Scientist: The target is a Gfo/Idh/MocA family oxidoreductase from Enterobacteriaceae, possibly just one domain: PFTVTLSQARELESLAKHCGRILSVFHNRRWDSDFLTVSALINEGQLVEVCYFESHFDRFRPQVRQRWREQAGPGSGIWYDLAPHLLDQVVVLFGLPVSITVDLAQLRPGAQSTDYFHAVLAYPQRRVVLHGTLLAAAESARFIVHGSRASYIK

The starting design is a 92-residue minibinder: GGSYNRIVFLYENIEEAEEAKKEAEKYVKELKKKGIKSEVKIELREVEDGDKKYVLFILEERYEGKPPEEYMRKFVLEMFRIQREEADKHNQ

Folding the sequences together gives this model.
């Protein structure tokens, strides 16, 4: 794991910009329905104070495949493929965090690139989690939102 | 799975939660008249935490098949609006 503070915000912006092009090519779903729902709830104050937020990319792909994205190398793995999109959504919702702590791993037998990430974004009165795994065989939430008076789970 | 929504809202007492439940059920009935097929369960759960007491309004919604995304979003947004209005009514 590693931690990046707010003073390193330019490094975060560079990563998001670089992988944002990949996301733009890979998926044309910038405003998916689930995100629009969560965004509307938060912006309208329906949860009051949002103190906790999780965004997930959970899939079940237990077997490593012979693809360039499964190979070792710079910019390979699900963190680099997907985190910029998830980060962009969180920045839209909450702005830049004070710090980010990231845990990356290769959990599948034979994995040569990241197939797991867990990132904690710290705000003065909020914690945001970005989580991704290729070993989630059971259904899991896409978004978990906990406010001071209400919660929404999708 | 992806057609599943869970909403939890905090109320300070059972009377407020019961009124909110009635309004939520009214909205669900109106959606049924419009042909929207979903299964909605609402549980009110009284909680004691030390000397504090409150009620959790727990709503779970499941859709048959794959309904339009806009209908699922509208349900969530409208349900939160209803709960907010009910809470404001009692905190005047």
């Amino acid at each position: 794991p590693f931690t990046v503070t707010l003073s390193q915000a330019r490094e975060l912006e560079s990563l998001a910009k670089h992988c944002g092009r990949i996301l733009s090519v890979f998926h044309n779903r910038r405003w998916d329905s689930d995100f629009l729902t969560v965004s509307a709830l938060i912006n309208e104050g329906q949860l009051v104070e949002v103190c906790y937020f999780e965004s997930h990319f959970d899939r079940f792909r237990p077997q490593v495949r012979q693809r360039w994205r499964e190979q070792a190398g710079p910019g390979s793995g699900i963190w680099y493929d997907l985190a910029p999109h998830l980060l962009d959504q969180v920045v839209v919702l909450f702005g830049l965090p004070v710090s980010i702590t990231v845990d990356l791993a290769q959990l599948r037998p034979g994995a040569q690139s990241t197939d797991y990430f867990h990132a904690v974004l710290a705000y003065p009165q909020r914690r945001v989690v970005l989580h991704g795994t290729l070993l989630a065989a059971a259904e899991s939430a896409r978004f978990i939102v906990h406010g001071s008076r209400a919660s929404y789970i999708k | 799975g992806g057609s599943y929504n869970r909403i939890v809202f905090l109320y300070e007492n059972i009377e407020e939660a019961e009124e909110a439940k009635k309004e939520a059920e009214k909205y669900v009935k109106e959606l049924k008249k419009k042909g929207i097929k979903s299964e909605v369960k609402i549980e009110l759960r009284e909680v004691e935490d030390g000397d504090k007491k409150y009620v959790l309004f727990i709503l779970e919604e499941r859709y048959e098949g794959k309904p339009p995304e806009e209908y699922m979003r509208k349900f969530v947004l409208e349900m939160f609006r209803i709960q907010r209005e009910e809470a404001d009514k009692h905190n005047q």

Where do they meet?

Colleague: The binder's first strand pairs with the target's Arg149 to Lys154 stretch. Its second helix lies across the target's helical surface from Ser33 to Glu44 and the following loop. All structures and outcomes here are computed, with nothing measured in a lab.

Scientist: The first trial combines Val8→Asn in the binder's first strand with Phe80→Gln in its second helix. What happens?

Colleague: Predicted affinity is far lower. Originally, Val8 pairs its backbone with target Ser151, and Phe80 nestles among target Leu41, Gln46, Leu47 and Tyr152. The variant cannot be placed reliably. Losing a ring from that largely hydrophobic patch is a plausible cause, though neither mutation is isolated.

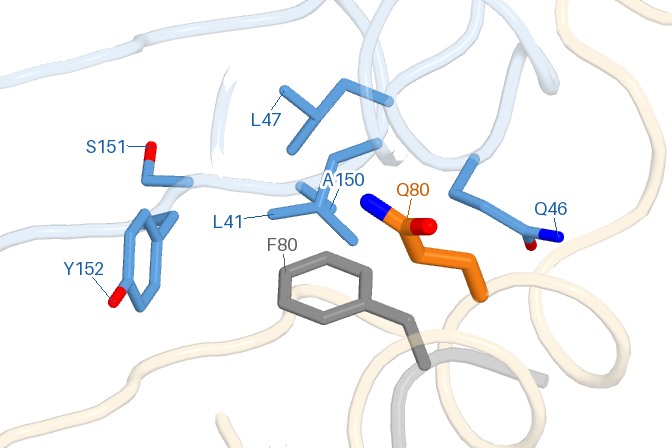
Phe80→Gln overlaid on the earlier pose, with the old side chain gray, the new one orange, and target residues including Leu41, Leu47 and Tyr152 blue. The close-ups each come from a single predicted structure, whose polar contacts are dashed; the text counts only contacts that most of the models share.

Scientist: What about Arg84→Glu, further along that helix?

Colleague: It is expected to hurt. Arg84 hydrogen-bonds to the backbone of target Gly45, and the variant's pose is uncertain. Glutamate cannot donate a hydrogen bond to a carbonyl, which may explain the loss.

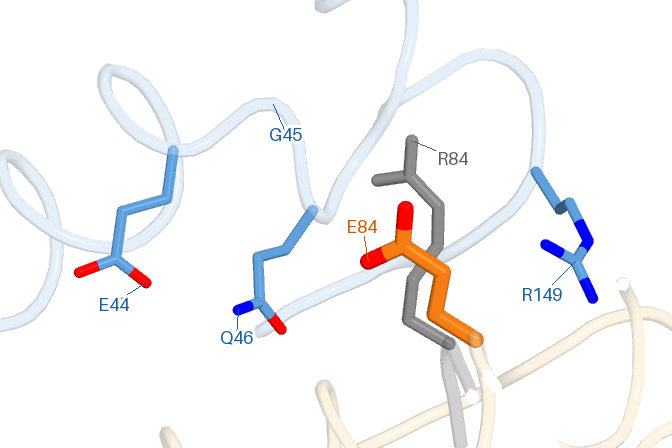
Arg84→Glu beside target Glu44, Gly45 and Gln46.

Scientist: And Ala87→Val, another turn along?

Colleague: That is predicted to be deleterious. Ala87 has no consistent target contact and the variant has no dependable pose, so contacts leave this unexplained.

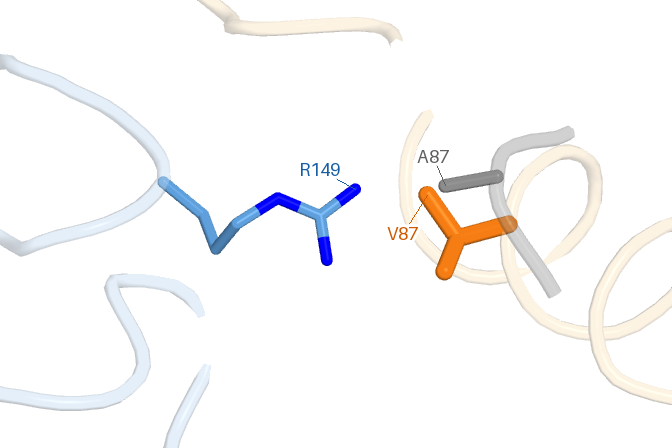
Ala87→Val with target Arg149.

Scientist: How does Glu69→Leu fare, near the helix's beginning?

Colleague: It is predicted to be neutral. Glu69 rests against target Ser33, near the like-charged Asp34. Leucine meets target Arg29 and Arg30 instead, and binder Pro67 gains a backbone hydrogen bond to Arg30. However, binder Arg73 and Leu77 lose some contacts with the target helix, perhaps cancelling the gains. The starting design remains the incumbent, our best so far.

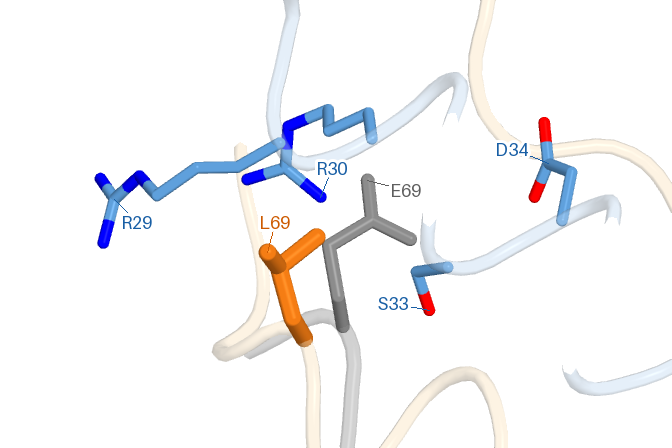
Glu69→Leu with target Arg29, Arg30, Ser33 and Asp34.

Scientist: Back on the first strand, what does Arg6→Tyr do?

Colleague: The design is less likely to bind, by the model. Arg6 lies against target Ile153 and pairs with its backbone. Tyrosine could in principle keep that pairing, but without a trustworthy pose the cause is unclear.

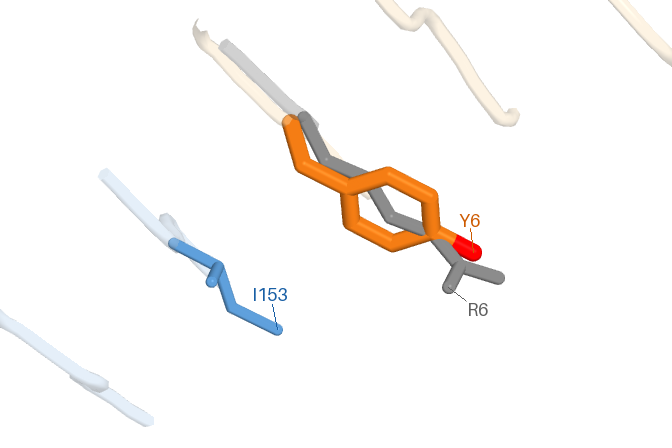
Arg6→Tyr beside target Ile153.

Scientist: And Leu77→Ala, in the middle of the second helix?

Colleague: Predicted affinity is lower. Leu77 covers target Ala40 and Leu41. The variant's placement is uncertain, but alanine is probably too short to bury that nonpolar surface.

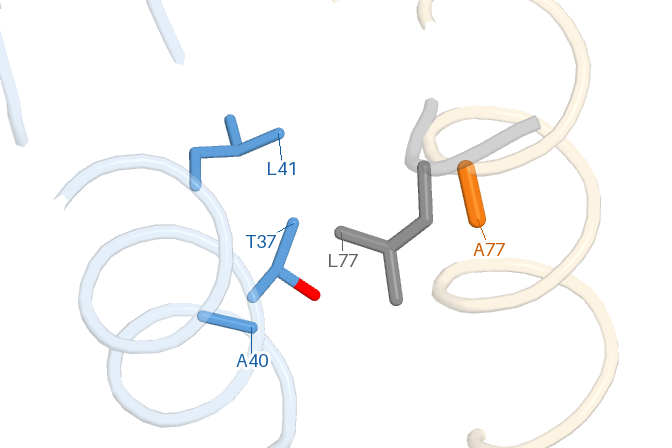
Leu77→Ala with target Thr37, Ala40 and Leu41.

Scientist: What comes of Tyr4→Glu with Val8→Ser, both in the first strand?

Colleague: Together they are expected to help, and this becomes the incumbent. Tyr4 only grazes target Ile153 and Lys154, while Glu4 sits near target Glu139, hardly an obvious advantage. Ser8 keeps the pairing with target Ser151 and adds a side-chain hydrogen bond to its backbone. Binder Gly1 also pairs with target Ser140. The new bonds may contribute, but neither mutation can be credited alone.

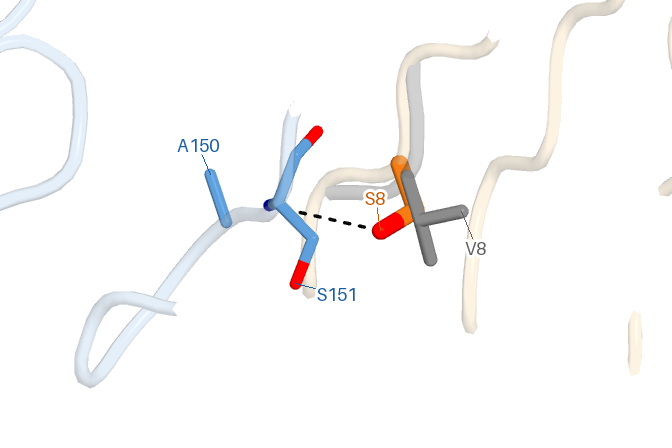
Val8→Ser beside target Ala150 and Ser151.

Scientist: Then what about Gly1→Met, at the binder's tip?

Colleague: Predicted affinity is about the same, so Gly1 stays. Methionine brushes target Glu139 and gives up the Ser140 pairing. Hydrogen bonds from binder Gly2 to target Lys154 and from Ser8's side chain to target Ser151 also disappear, suggesting these bonds matter little.

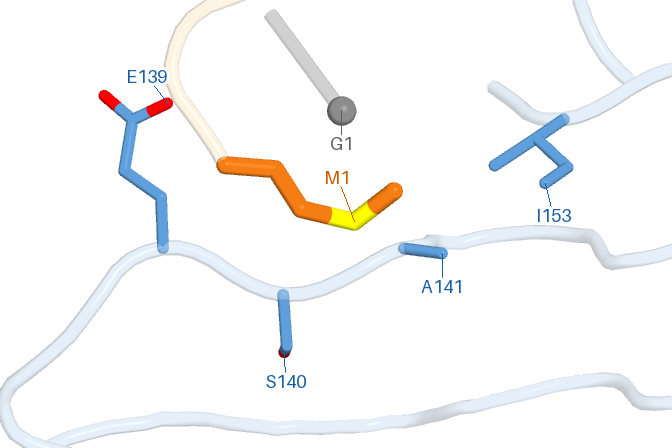
Gly1→Met near target Glu139 and Ser140, with the old binder overlaid on the new pose.

Scientist: What does Met72→Asp do in the second helix?

Colleague: It is predicted to be beneficial and is carried forward. Methionine scarcely reaches target Lys154, whereas aspartate forms a salt bridge with it. That charge pair apparently outweighs losing the same hydrogen bonds as in the previous trial.

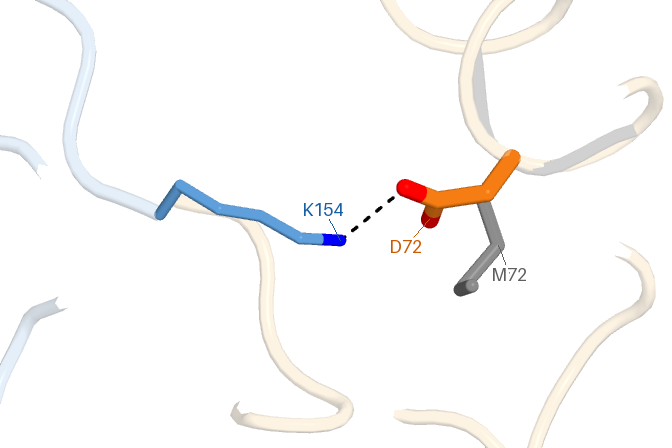
Met72→Asp beside target Lys154.

Scientist: How about Arg84→Tyr?

Colleague: By the model, binding is far less likely. The hydrogen bond to target Gly45 is gone, leaving a glancing contact with Gln46. Taken with the glutamate result, this suggests the target loop suits arginine's long, flexible hydrogen-bond donor.

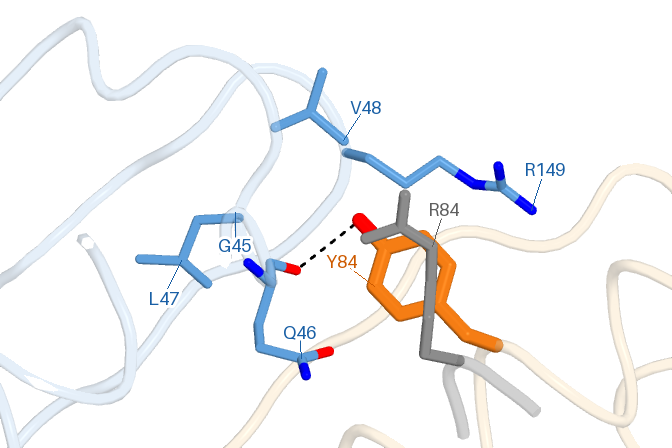
Arg84→Tyr with target Gly45, Gln46 and Leu47.

Scientist: And Arg81→His, a turn earlier?

Colleague: No real change is expected, and the incumbent keeps arginine. Its salt bridge with target Glu44 becomes a hydrogen bond from histidine, so a polar partner may be enough.

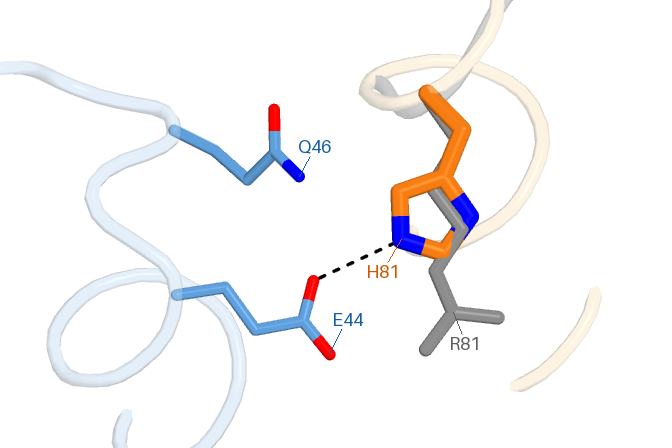
Arg81→His with target Glu44 and Gln46.

Scientist: What about Val76→Leu, on the same helix?

Colleague: That is predicted to be strongly deleterious. Val76 fits against target Thr37, Leu41 and Tyr152. Leucine loses Thr37, while binder Phe80 loses target Tyr152 and binder Arg73 loses target Leu36. Binder Ile7 does gain contact with Tyr152, and Asp72 approaches the target's like-charged Asp34. The larger side chain seems to disturb a snug fit.

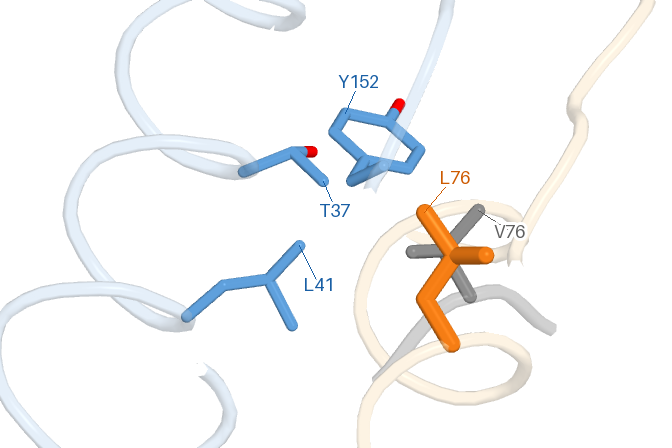
Val76→Leu among target Thr37, Leu41 and Tyr152.

Scientist: What happens with Tyr54→Lys, in the binder's third strand?

Colleague: Predicted affinity is higher, and Lys54 joins the incumbent. Neither residue makes lasting contact with the target. The only new feature is binder Asp72 lying near target Asp34, so the contacts do not explain the gain.

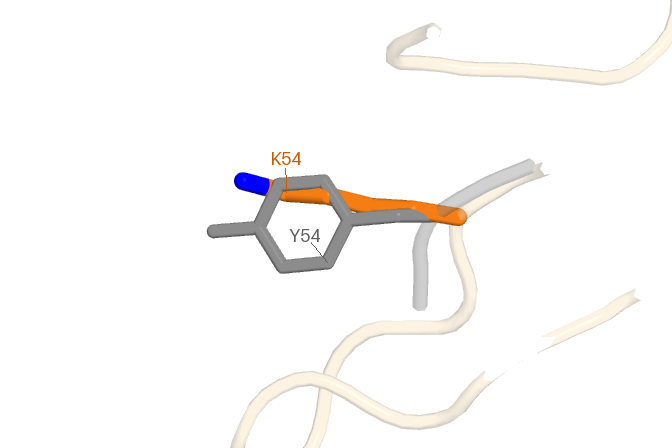
Tyr54→Lys, with no target residue near enough to draw.

Scientist: And Leu10→Lys in the first strand, with Glu16→Val in the first helix?

Colleague: The pair is predicted to be neutral and is not kept. Lys10 preserves the backbone hydrogen bonds to target Arg149 but loses leucine's packing there. Position 16 has no stable target contact either way. The backbone may be what counts at position 10.

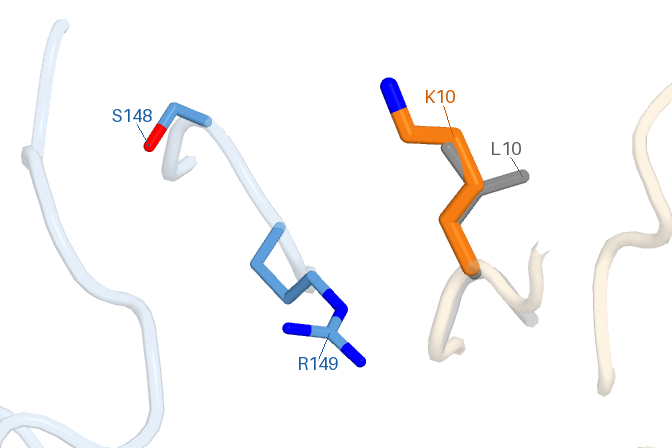
Leu10→Lys beside target Ser148 and Arg149.

Scientist: How does Phe9→Leu in the first strand fare with Arg73→Lys in the second helix?

Colleague: They are expected to hurt. Leu9 keeps target Ala150 but loses Arg149. Lys73 keeps target Thr37 but loses Leu36 and the hydrogen bond to Ser33. Binder Leu10 also loses a hydrogen bond to Arg149, and Glu69 leaves Ser33. A new salt bridge from binder Glu12 to Arg149 apparently cannot compensate. Either mutation could be responsible.

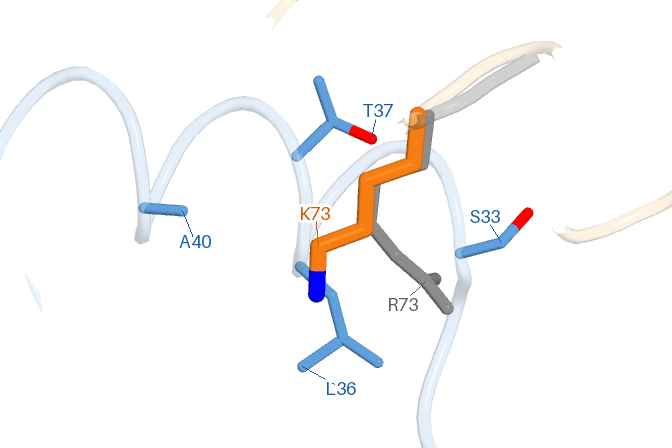
Arg73→Lys with target Ser33, Leu36 and Thr37.

Scientist: And the strand neighbors Phe9→Ile and Leu10→Tyr?

Colleague: Predicted affinity is lower. Tyr10 retains leucine's contacts with target Arg149, but Ile9 reaches only target Ala150, and binder Glu69 again leaves target Ser33. Both replacements of Phe9 lose Arg149, hinting that the ring matters, although neither is tried alone.

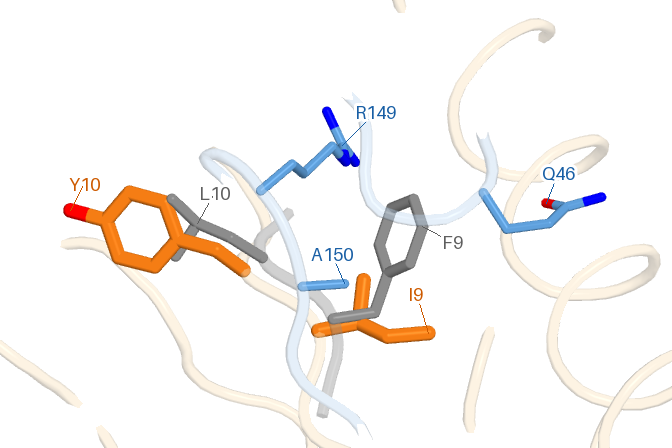
Phe9→Ile and Leu10→Tyr with target Gln46, Arg149 and Ala150.

Scientist: Which design comes out best overall?

Colleague: The one carrying Tyr4→Glu, Val8→Ser, Tyr54→Lys and Met72→Asp, with predicted affinity far above the start and a confidently modelled interface: GGSENRISFLYENIEEAEEAKKEAEKYVKELKKKGIKSEVKIELREVEDGDKKKVLFILEERYEGKPPEEYDRKFVLEMFRIQREEADKHNQ

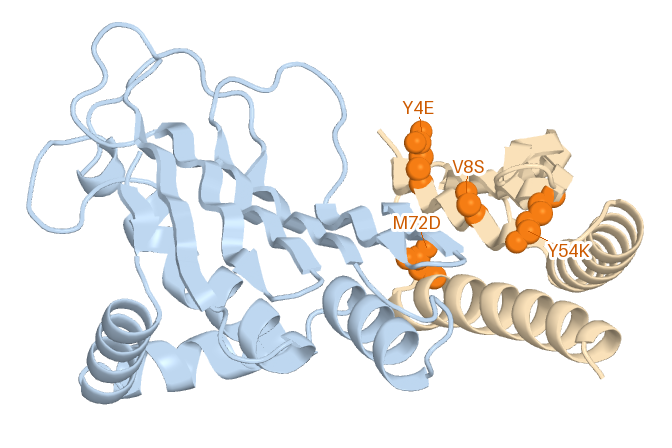
The final complex, with the target pale blue, the binder pale orange and side chains that differ from the start as orange spheres.

Scientist: So what does this target want from a binder?

Colleague: The predictions favor a strand whose backbone at positions 6, 8 and 10 pairs with target Ile153, Ser151 and Arg149, with arginine at 6 and probably an aromatic ring at 9. Alongside it, they favor a helix presenting compact Val76, Leu77 and probably Phe80 to the hydrophobic patch around target Leu41 and Tyr152.

Around that patch, they favor an acid at binder position 72 for target Lys154, a polar partner at 81 for target Glu44, and arginine at 84 for the target's Gly45 backbone. Arginine may also be preferable at 73. They argue against enlarging 76 or 87, trimming 77, replacing Arg84 and, less certainly, making 80 polar.